# Reading an Antibody Interface, One Replacement at a Time

The target is a GDP/GTP pyrophosphokinase from Enterobacterales, possibly a single domain of it. The binder is an antibody Fv, a heavy-chain and a light-chain variable domain. Residues are numbered sequentially along each chain shown.

Target sequence: MADSGEMLDEVRSQVFDDRVYVFTPKGDVVDLPAGSTPLDFAYHIHSDVGHRCIGAKIGGRIVPFTYQLQMGDQIEIITQKQPKP

Starting binder, the first parent sequence: VH: QVHLVQSGSELKKPGASVKVSCKASGYTSTLKGAKWVRQAPGQGLEWMGWIIDYLDETAYAQGFTGRFVFSLDTSVDTAFLEISSLKTEDTGIYYCATEVVSRRRRRRGSDEFNIVWGRGTLVTVSS VL: QSVLTQPPSASGTPGQSVNISCSGSSSNIGRRFVYWYQQLPGTAPKLLIYRNNNRPSGVPDRFSGSKSDTSASLAISGLRSEDEADYYCATSDSYLSVNLFGGGTKLTVL

The predicted pose of the binder on its target:
């Protein structure tokens, strides 16, 4: 039982990566740790995107920052507008 | 390992133009953006600005809003800096830099973050 | 001068610790991540510290960063002769919408 359960868990771990794969609005694939949030996505794209992030849309709907990204989500980050220098 | 390969040194006269290239190679196949930095002879580092693909946005620091143009060709993973109407004050080393995030572990990886710099392109503007 | 103020020089002897300061404001260091770069003579800058206190792979743990209020500090313990370099703090500014470098600190190891 324990040995069989450990073996199955090990096989499952080898098949299921601890990652989530999502898309930018342009269709680029982004590979993030499982449990990542829209803010994690924004920082992964670029530090300035992360810092300017004030919201996110998935499937055209605004999601809270506590939302955990799901496989295949298409994520649009809403950024704070930068003033001109 | 990701490397930024910059084009070679340039010797130009005032009034000419120059285009510096910065190509990403190694493990990455996608250049997400570039930051450009100037270092005049004997001086410190000076941010010129950046171009970020995701934002479709280019920003220039004060003093770099006229004759300096950044561009990005993601099909060949290359960033470009073009300087028109060169002045002797433009003499210096021009660096490109980019953020790199890479996956560490297959099973339980922590992503790694770095900022990779090119070796620099010396542009000398002299009459 | 630079918006981010660093001492122009610092020195230490092998084995000692040194701190390099970076003073800014509430619009930059106070709200934005601080980065530190090392520039060895004749070479391109290299990232030492990102997002206030993190080291990229390959940077020894004798380098550490910290930030308090509107100031940041790079600490180098167990100083070695190969640490002789220029050190730059960097951040962004919420009003200027651009990245900033400190003026740089030349570290001499005696």
């Amino acid at each position: 039982m324990a040995d069989s359960g450990e073996m199955l868990d090990e096989v499952r771990s080898q098949v299921f990566d601890d990652r989530v794969y999502v898309f930018t609005p342009k269709g680029d694939v982004v590979d993030l740790p499982a449990g990542s949030t829209p803010l994690d996505f924004a920082y992964h794209i670029h530090s300035d995107v992360g810092h300017r992030c004030i919201g996110a849309k998935i499937g055209g709907r605004i999601v809270p920052f506590t939302y955990q990204l799901q496989m295949g989500d298409q994520i649009e980050i809403i950024t704070q507008k930068q003033p001109k220098p | 390992q990701v490397h930024l390969v910059q084009s070679g040194s340039e010797l130009k006269k005032p009034g000419a133009s120059v285009k510096v290239s910065c190509k990403a190679s190694g493990y990455t196949s996608t250049l997400k953006g570039a930051k450009w930095v100037r270092q005049a002879p004997g001086q410190g580092l000076e941010w010129m600005g950046w171009i970020i693909d995701y934002l479709d946005e280019t920003a220039y620091a004060q003093g770099f809003t006229g004759r300096f143009v950044f561009s990005l060709d993601t099909s060949v993973d290359t960033a470009f800096l073009e300087i028109s109407s060169l002045k002797t004050e433009d003499t210096g080393i021009y660096y490109c830099a980019t953020e790199v995030v890479s996956r560490r572990r297959r099973r339980r990886g922590s992503d790694e973050f770095n900022i990779v710099w090119g070796r620099g392109t010396l542009v000398t503007v002299s009459s | 001068q630079s918006v981010l103020t660093q001492p122009p020089s610092a020195s230490g002897t092998p084995g000692q610790s040194v701190n390099i300061s970076c003073s800014g404001s509430s619009s930059n260091i106070g709200r934005r991540f601080v980065y530190w770069y090392q520039q060895l003579p004749g070479t391109a800058p290299k990232l030492l510290i990102y997002r206030n206190n993190n080291r990229p792979s390959g940077v020894p743990d004798r380098f550490s960063g910290s930030k308090s209020d509107t100031s940041a500090s790079l600490a180098i313990s167990g100083l070695r002769s190969e640490d002789e370099a220029d050190y730059y703090c960097a951040t962004s500014d919420s009003y200027l919408s651009v990245n900033l470098f400190g003026g740089g600190t030349k570290l001499t190891v005696l």

Structures and outcomes here are all computed, not measured, so read every effect on binding as a prediction.

The site combines a greasy patch with charged surroundings. Target Phe41, Ile45, Val49 and Ile77 form much of the patch. Around it lie acidic Asp28, Asp31 and Asp48, basic Arg19, Lys26 and Arg52, and polar His44, His46, Ser47 and His51.

In the starting model, heavy-chain Tyr54 in CDR-H2 sits on the greasy patch, and its side chain hydrogen-bonds to the backbone of target Ile77. Acidic heavy-chain neighbors Asp53, Asp56 and Glu57 pair with target Lys26 and Arg52. CDR-H3 reaches target His44, Ser47 and Arg19, while the light chain covers Tyr43, His51 and Gln82.

Each step below tests a pair of replacements on the current parent sequence. Try guessing before reading the answer.

## Step 1: heavy-chain Y54G/R106Q

Does Y54G/R106Q reduce the binder's affinity for the target? Yes, predicted affinity falls by a large margin, and the parent sequence stays. In the parent, Tyr54 packs against target Thr24, Pro25, Phe41, Ile45, Val49 and Ile77, whereas Arg106 in CDR-H3 only grazes Gln14. The variant cannot be placed reliably, so its new contacts are unknown. A likely reason is that glycine has no side chain to fill the greasy patch, though the pair doesn't separate the two effects.

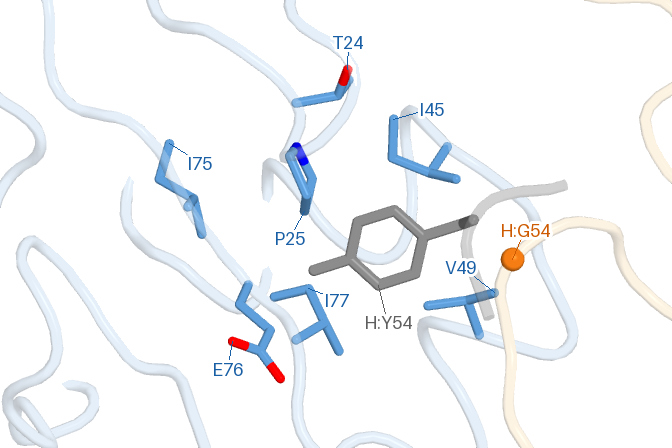
Close-up of heavy-chain Y54G, with the old side chain gray, the new one orange and target residues Thr24, Pro25, Ile45, Val49, Ile75, Glu76 and Ile77 blue. Here and below, any dashes link polar atoms that lie close in one sampled model; only those that persist from model to model count as bonds in the text.

## Step 2: heavy-chain D56E/R106T

What is D56E/R106T likely to do to binding? Likely nothing: the predicted strength is about the same, and the parent sequence is kept. At position 56 in CDR-H2, aspartate and glutamate both form a salt bridge with target Lys26, which fits their shared negative charge. At position 106, arginine's slight touch on target Gln14 disappears with threonine, at no visible cost to the pair.

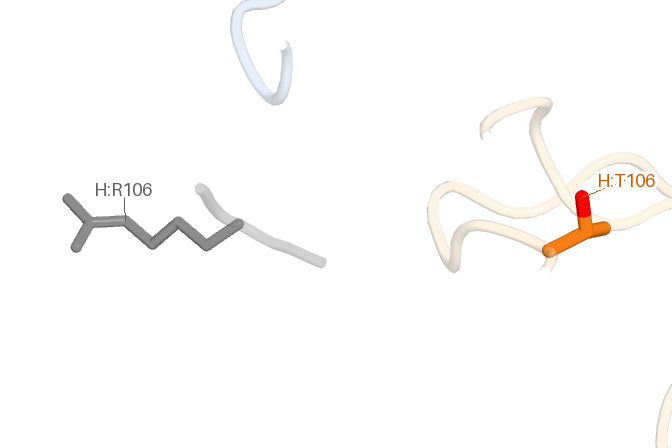
Close-up of heavy-chain R106T, with the old binder laid onto the new pose and no target residue close enough to be drawn.

## Step 3: heavy-chain F113I/light-chain F33W

Is the F113I/F33W variant predicted to bind the target more strongly? No, it appears to bind more weakly, so the parent sequence remains. Heavy-chain Phe113, late in CDR-H3, makes only marginal contact with target Ser47. Light-chain Phe33 in CDR-L1 packs against target Tyr43, one aromatic residue against another. Tryptophan keeps the aromatic character but is bulkier, and isoleucine loses it. The new arrangement is too uncertain to show which change matters.

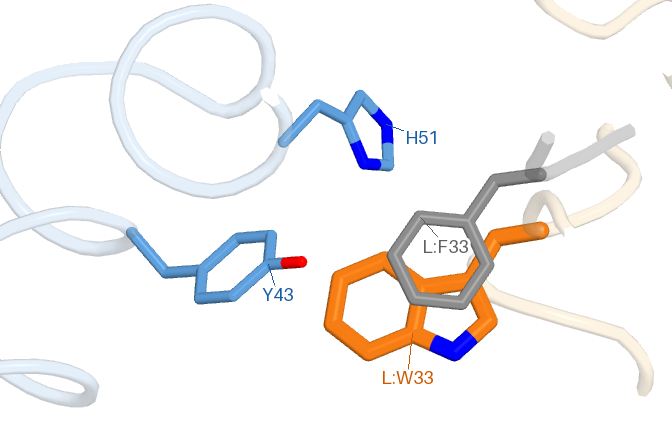
Close-up of light-chain F33W with target residues Tyr43 and His51.

## Step 4: heavy-chain L55I/F113E

Does L55I/F113E reduce the binder's affinity for the target? Yes, a large loss is predicted, and the parent sequence carries on. Leu55 in CDR-H2 packs on target Val49, while Phe113 lies at the edge of contact with Ser47. Isoleucine is still greasy, but glutamate puts a charge where an aromatic ring was. That second change is the more drastic chemically, yet the model gives no dependable view of either new side chain, so the blame stays shared.

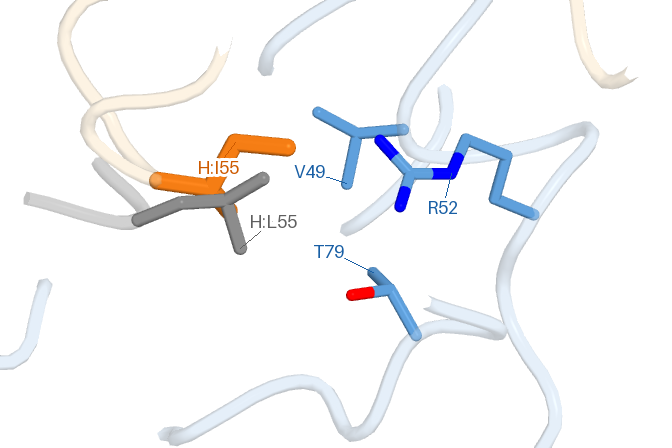
Close-up of heavy-chain L55I with target residues Val49, Arg52 and Thr79.

## Step 5: heavy-chain Y54H/R107N

What is Y54H/R107N likely to do to binding? Likely diminish it, according to the prediction, so the parent sequence is unchanged. Tyr54 again gives up its place on the greasy patch, this time to histidine, which is also aromatic but smaller and more polar. That may suit the patch less well. Arg107 in CDR-H3 only brushes target Ser13 and Asp17 before the change. The new contacts can't be read with confidence.

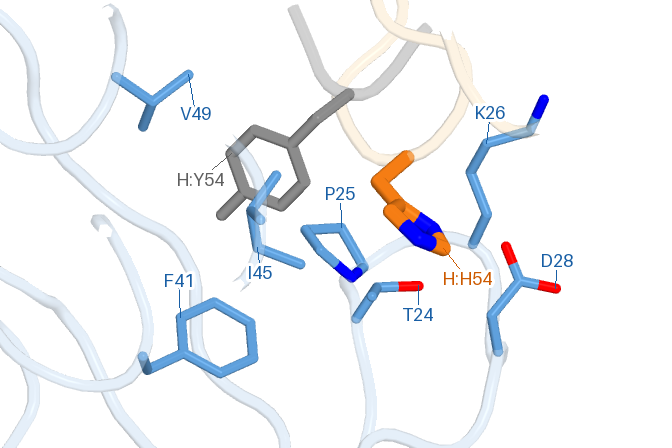
Close-up of heavy-chain Y54H with target residues Thr24, Pro25, Lys26, Asp28, Phe41, Ile45 and Val49.

## Step 6: heavy-chain Y54E/F113L

Is the Y54E/F113L variant predicted to bind the target more strongly? No, it appears to bind more weakly, and the parent sequence holds. Glutamate would bring a negative charge to Tyr54's greasy surroundings, with target Asp28 also nearby, which is a plausible reason for the loss. Leucine at 113 replaces a phenylalanine that had little contact with Ser47. The modelled position of the variant is not dependable, so this remains an inference.

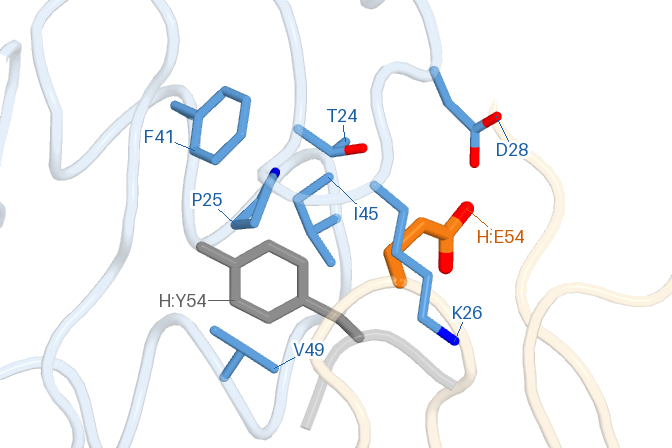
Close-up of heavy-chain Y54E with target residues Thr24, Pro25, Lys26, Asp28, Phe41, Ile45 and Val49.

## Step 7: heavy-chain I52P/R107N

Does I52P/R107N reduce the binder's affinity for the target? Yes, the predicted drop is large, and the parent sequence stays in place. Ile52 in CDR-H2 packs on target His46, and Arg107 has only a light touch on Ser13 and Asp17. Proline is greasy too, but it restricts the backbone, which could disturb a loop full of contacts. No trustworthy contacts are available to test that idea.

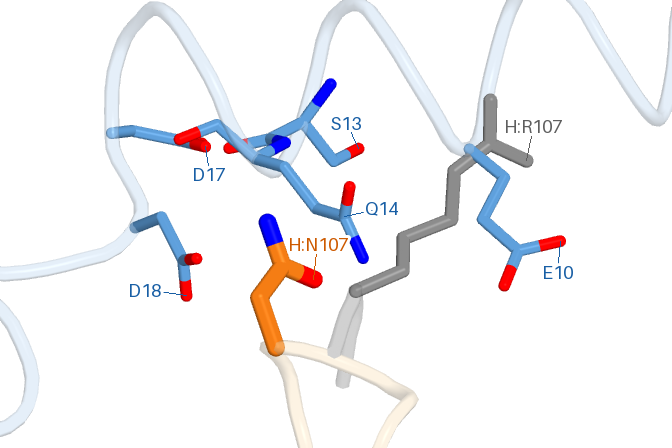
Close-up of heavy-chain R107N with target residues Glu10, Ser13, Gln14, Asp17 and Asp18.

## Step 8: heavy-chain R107N/G109S

What is R107N/G109S likely to do to binding? Likely enhance it, so the variant becomes the new parent sequence, now with Asn107 and Ser109 in CDR-H3. The contacts don't explain this predicted gain: arginine's faint touch on target Ser13 and Asp17 is lost, and neither new side chain settles against the target. The same R107N replacement was present in two weaker variants, so its partners clearly matter when judging it.

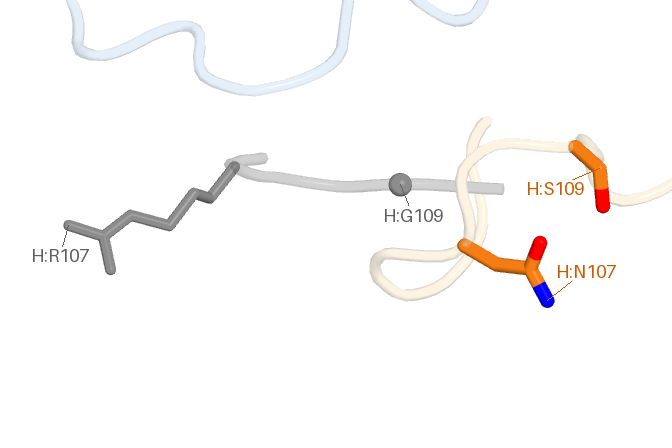
Close-up of heavy-chain R107N and G109S, with the old binder laid onto the new pose and no target residue close enough to be drawn.

## Step 9: heavy-chain L55I/light-chain Y35S

Is the L55I/Y35S variant predicted to bind the target more strongly? No, it appears to bind more weakly, leaving the parent sequence as it was. Heavy-chain Ile55 still packs on target Val49, as Leu55 did. Light-chain Tyr35 in CDR-L1 loses its slight contact with Ser47 on becoming the much smaller serine, and light-chain Arg51 loses a hydrogen bond to that same target residue. Weaker light-chain cover of Ser47 may contribute, but the pair doesn't isolate it.

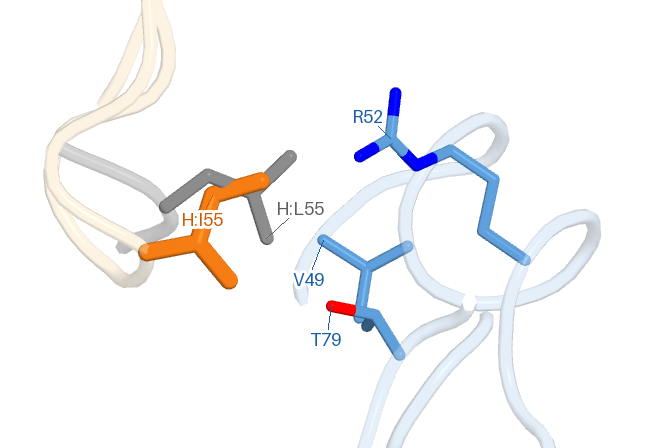
Close-up of heavy-chain L55I with target residues Val49, Arg52 and Thr79.

## Step 10: heavy-chain G33A/light-chain S97L

Does G33A/S97L reduce the binder's affinity for the target? No, predicted affinity increases, and both replacements enter the parent sequence. In CDR-H1, glycine has no steady target contact, while Ala33 lightly touches His46. In CDR-L3, Ser97 has no steady contact in the current parent, while Leu97 packs on target Gln82. Leucine's larger side chain plausibly helps there. Heavy-chain Lys32 also gains a salt bridge with target Asp28, so the credit remains shared.

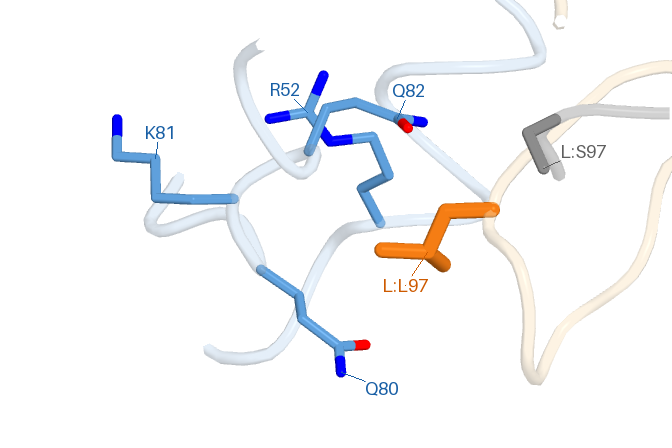
Close-up of light-chain S97L, with the old binder laid onto the new pose and target residues Arg52, Gln80, Lys81 and Gln82.

## Step 11: heavy-chain Y54L/light-chain R51A

What is Y54L/R51A likely to do to binding? Likely diminish it greatly, by this prediction, so the parent sequence is retained. Tyr54 now hydrogen-bonds to the backbones of target Ile75 and Ile77 as well as covering the greasy patch. Leu54 keeps only its packing on Ile45. It is greasy, but has neither an aromatic ring nor a polar group for those hydrogen bonds. Light-chain Arg51 in CDR-L2 also gives up slight contacts with Tyr43 and Ser47 when it becomes alanine.

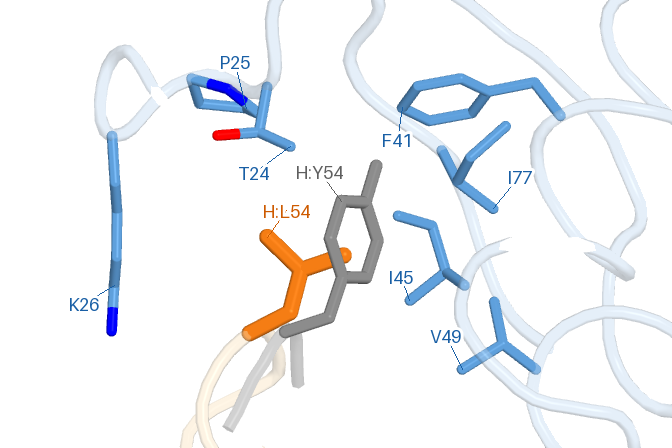
Close-up of heavy-chain Y54L with target residues Thr24, Pro25, Lys26, Phe41, Ile45, Val49 and Ile77.

## Step 12: heavy-chain Y54H/D111R

Is the Y54H/D111R variant predicted to bind the target more strongly? No, it appears to bind far more weakly, and the parent sequence survives. Histidine again replaces the tyrosine on the greasy patch. In CDR-H3, Asp111 forms a salt bridge with target Arg19 and packs on Pro33. Arginine there reverses the charge, so attraction to Arg19 would probably turn to repulsion. The new positions are uncertain, and either change could contribute.

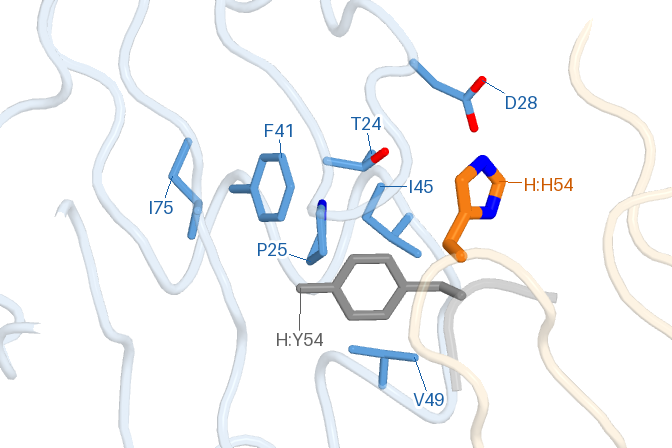
Close-up of heavy-chain Y54H with target residues Thr24, Pro25, Asp28, Phe41, Ile45, Val49 and Ile75.

## Step 13: heavy-chain I52A/light-chain F33W

Does I52A/F33W reduce the binder's affinity for the target? No, predicted affinity seems steady, and the parent sequence is not replaced. Heavy-chain Ala52 is too small to keep Ile52's contact with target His46, but heavy-chain Ala33, Lys35 and Trp50 now pack there, which may compensate. Light-chain Trp33 stays against target Tyr43, as Phe33 did, in keeping with their shared aromatic character.

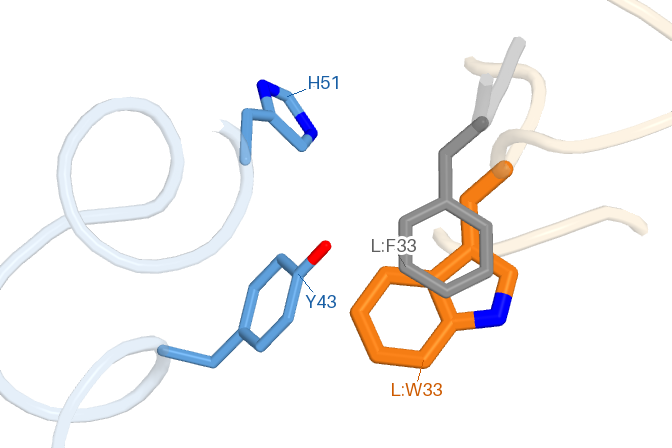
Close-up of light-chain F33W with target residues Tyr43 and His51.

## Step 14: heavy-chain Y54E/R108K

What is Y54E/R108K likely to do to binding? Likely diminish it by a large margin, so the prediction leaves the parent sequence alone. Glu54 hydrogen-bonds to target Thr24 and touches Ile45, but loses most of tyrosine's packing and puts its negative charge near that of Asp28. In CDR-H3, Arg108 has a salt bridge with target Asp18. Lysine keeps the positive charge but finds no steady contact. The poor match at 54 is a likely part of the loss.

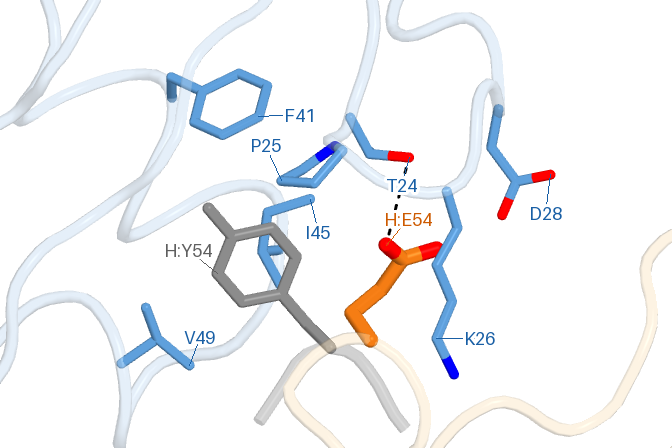
Close-up of heavy-chain Y54E with target residues Thr24, Pro25, Lys26, Asp28, Phe41, Ile45 and Val49.

## Step 15: heavy-chain Y54D/S110N

Is the Y54D/S110N variant predicted to bind the target more strongly? No, it appears much weaker, and the parent sequence continues. Asp54 retains packing only on target Ile45 and, like glutamate before it, sits near like-charged Asp28. In CDR-H3, the backbone of Ser110 hydrogen-bonds to Arg19, a contact absent with Asn110. A short, charged side chain seems a poor substitute for tyrosine, although the second loss may add to the damage.

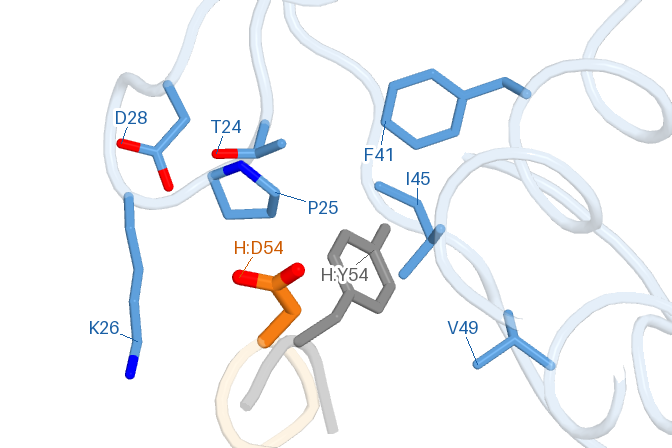
Close-up of heavy-chain Y54D with target residues Thr24, Pro25, Lys26, Asp28, Phe41, Ile45 and Val49.

## Step 16: heavy-chain Y54N/R108L

Does Y54N/R108L reduce the binder's affinity for the target? Yes, predicted affinity drops sharply, and the parent sequence stands. Asparagine is uncharged, so repulsion from Asp28 is not needed to explain a loss; it is also small and polar, a doubtful match for the greasy patch. Leucine at 108 cannot form arginine's salt bridge with target Asp18. With no reliable placement for the variant, the two effects can't be told apart.

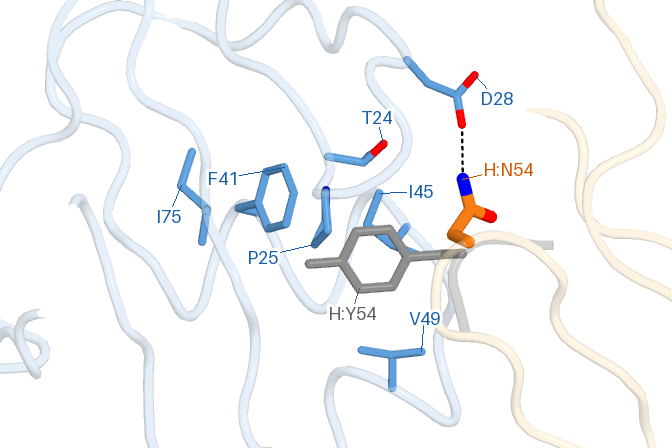
Close-up of heavy-chain Y54N with target residues Thr24, Pro25, Asp28, Phe41, Ile45, Val49 and Ile75.

## Step 17: heavy-chain R108P/light-chain R32I

What is R108P/R32I likely to do to binding? Likely enhance it, and this predicted gain makes the variant the new parent sequence. Heavy-chain Pro108 gives up arginine's contacts with target Asp18 and Arg19 and packs on Ser13 instead. In CDR-L1, Ile32 loses arginine's hydrogen bonds to His51 but still packs on it. The local changes alone don't explain the improvement. Elsewhere, heavy-chain Lys35 packs on His46, Trp50 packs on Arg52, and Glu57 gains a salt bridge with Lys81, which may offset what is lost.

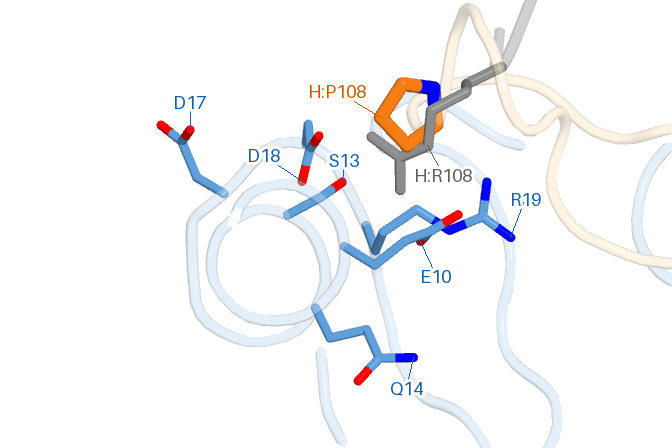
Close-up of heavy-chain R108P with target residues Glu10, Ser13, Gln14, Asp17, Asp18 and Arg19.

## Step 18: heavy-chain K32I/light-chain L97P

Is the K32I/L97P variant predicted to bind the target more strongly? No, it appears to bind far more weakly, so the parent sequence is kept. Heavy-chain Ile32 packs on target Ile45 but, being uncharged, cannot keep lysine's salt bridge with Asp28. Light-chain Leu97 packs on Gln80, Lys81 and Gln82, while Pro97 scarcely reaches Gln82. Both losses are plausible causes, and heavy-chain Glu57 also loses its salt bridge with Lys81.

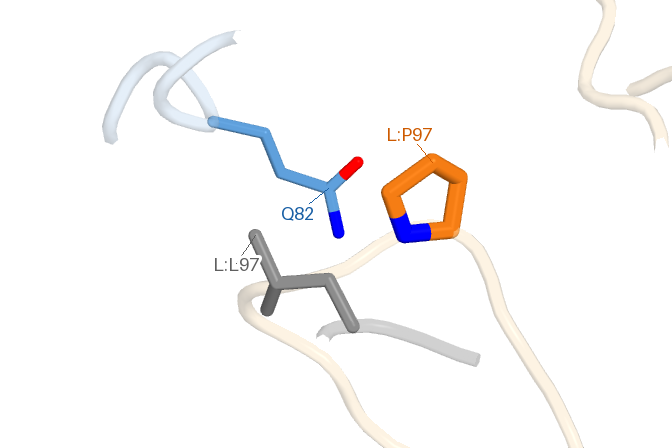
Close-up of light-chain L97P, with the old binder laid onto the new pose and target residue Gln82.

## The best design

The overall best is the parent sequence from step 17. It carries heavy-chain G33A, R107N, R108P and G109S with light-chain R32I and S97L. It is predicted to bind far better than the starting binder, though its modelled interface earns only moderate confidence.

Best binder: VH: QVHLVQSGSELKKPGASVKVSCKASGYTSTLKAAKWVRQAPGQGLEWMGWIIDYLDETAYAQGFTGRFVFSLDTSVDTAFLEISSLKTEDTGIYYCATEVVSRRRRNPSSDEFNIVWGRGTLVTVSS VL: QSVLTQPPSASGTPGQSVNISCSGSSSNIGRIFVYWYQQLPGTAPKLLIYRNNNRPSGVPDRFSGSKSDTSASLAISGLRSEDEADYYCATSDSYLLVNLFGGGTKLTVL

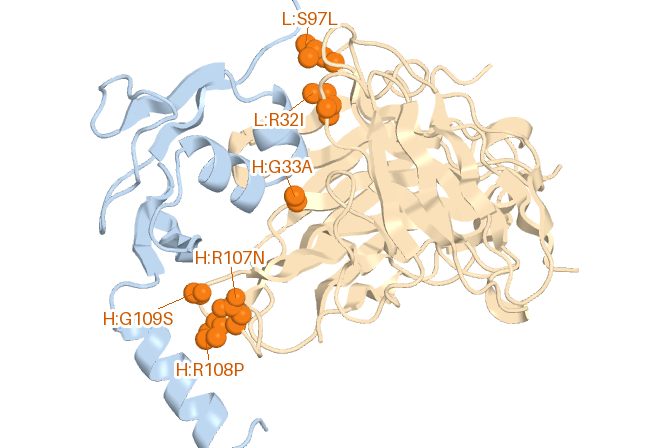
The whole final complex, with the target pale blue, the binder pale orange and the side chains that differ from the start shown as orange spheres.

## What this target wants from a binder

The predictions most consistently favor tyrosine at heavy-chain 54. Glycine, histidine, glutamate, leucine, aspartate and asparagine all appear in weaker variants. Each came with a partner, but the pattern holds across many different partners. The site seems to want a large aromatic side chain that can also hydrogen-bond to the backbones of target Ile75 and Ile77. Grease alone, as in leucine, or charge near Asp28 looks insufficient.

Around that anchor, charges should complement the target. Acidic residues at heavy-chain 53, 56 and 57 face Lys26, Arg52 and Lys81, and glutamate serves about as well as aspartate at 56. Lysines at heavy-chain 32 and 35 face Asp28 and Asp48. Asp111 faces Arg19. Avoiding a lost charge at 32 or a reversed one at 111 is sensible, though neither was tested alone.

Leucine is the safer choice at heavy-chain 55, since isoleucine appears only in weaker pairs. At heavy-chain 52, alanine is tolerated in one pair, while proline accompanies a large loss. Phenylalanine at heavy-chain 113 is worth keeping for now: every replacement there belongs to a weaker pair, but its slight contact doesn't explain why.

On the light chain, an aromatic residue at 33 suits target Tyr43, and leucine at 97 covers Gln80, Lys81 and Gln82 better than serine or proline does in the models. Isoleucine at 32 can still pack on His51.

The tip of CDR-H3 teaches caution. Asn107, Pro108 and Ser109 all belong to the best design, yet their contacts explain little of the predicted gain. Arginines there are not essential, but which replacement helps, and with which partner, remains open.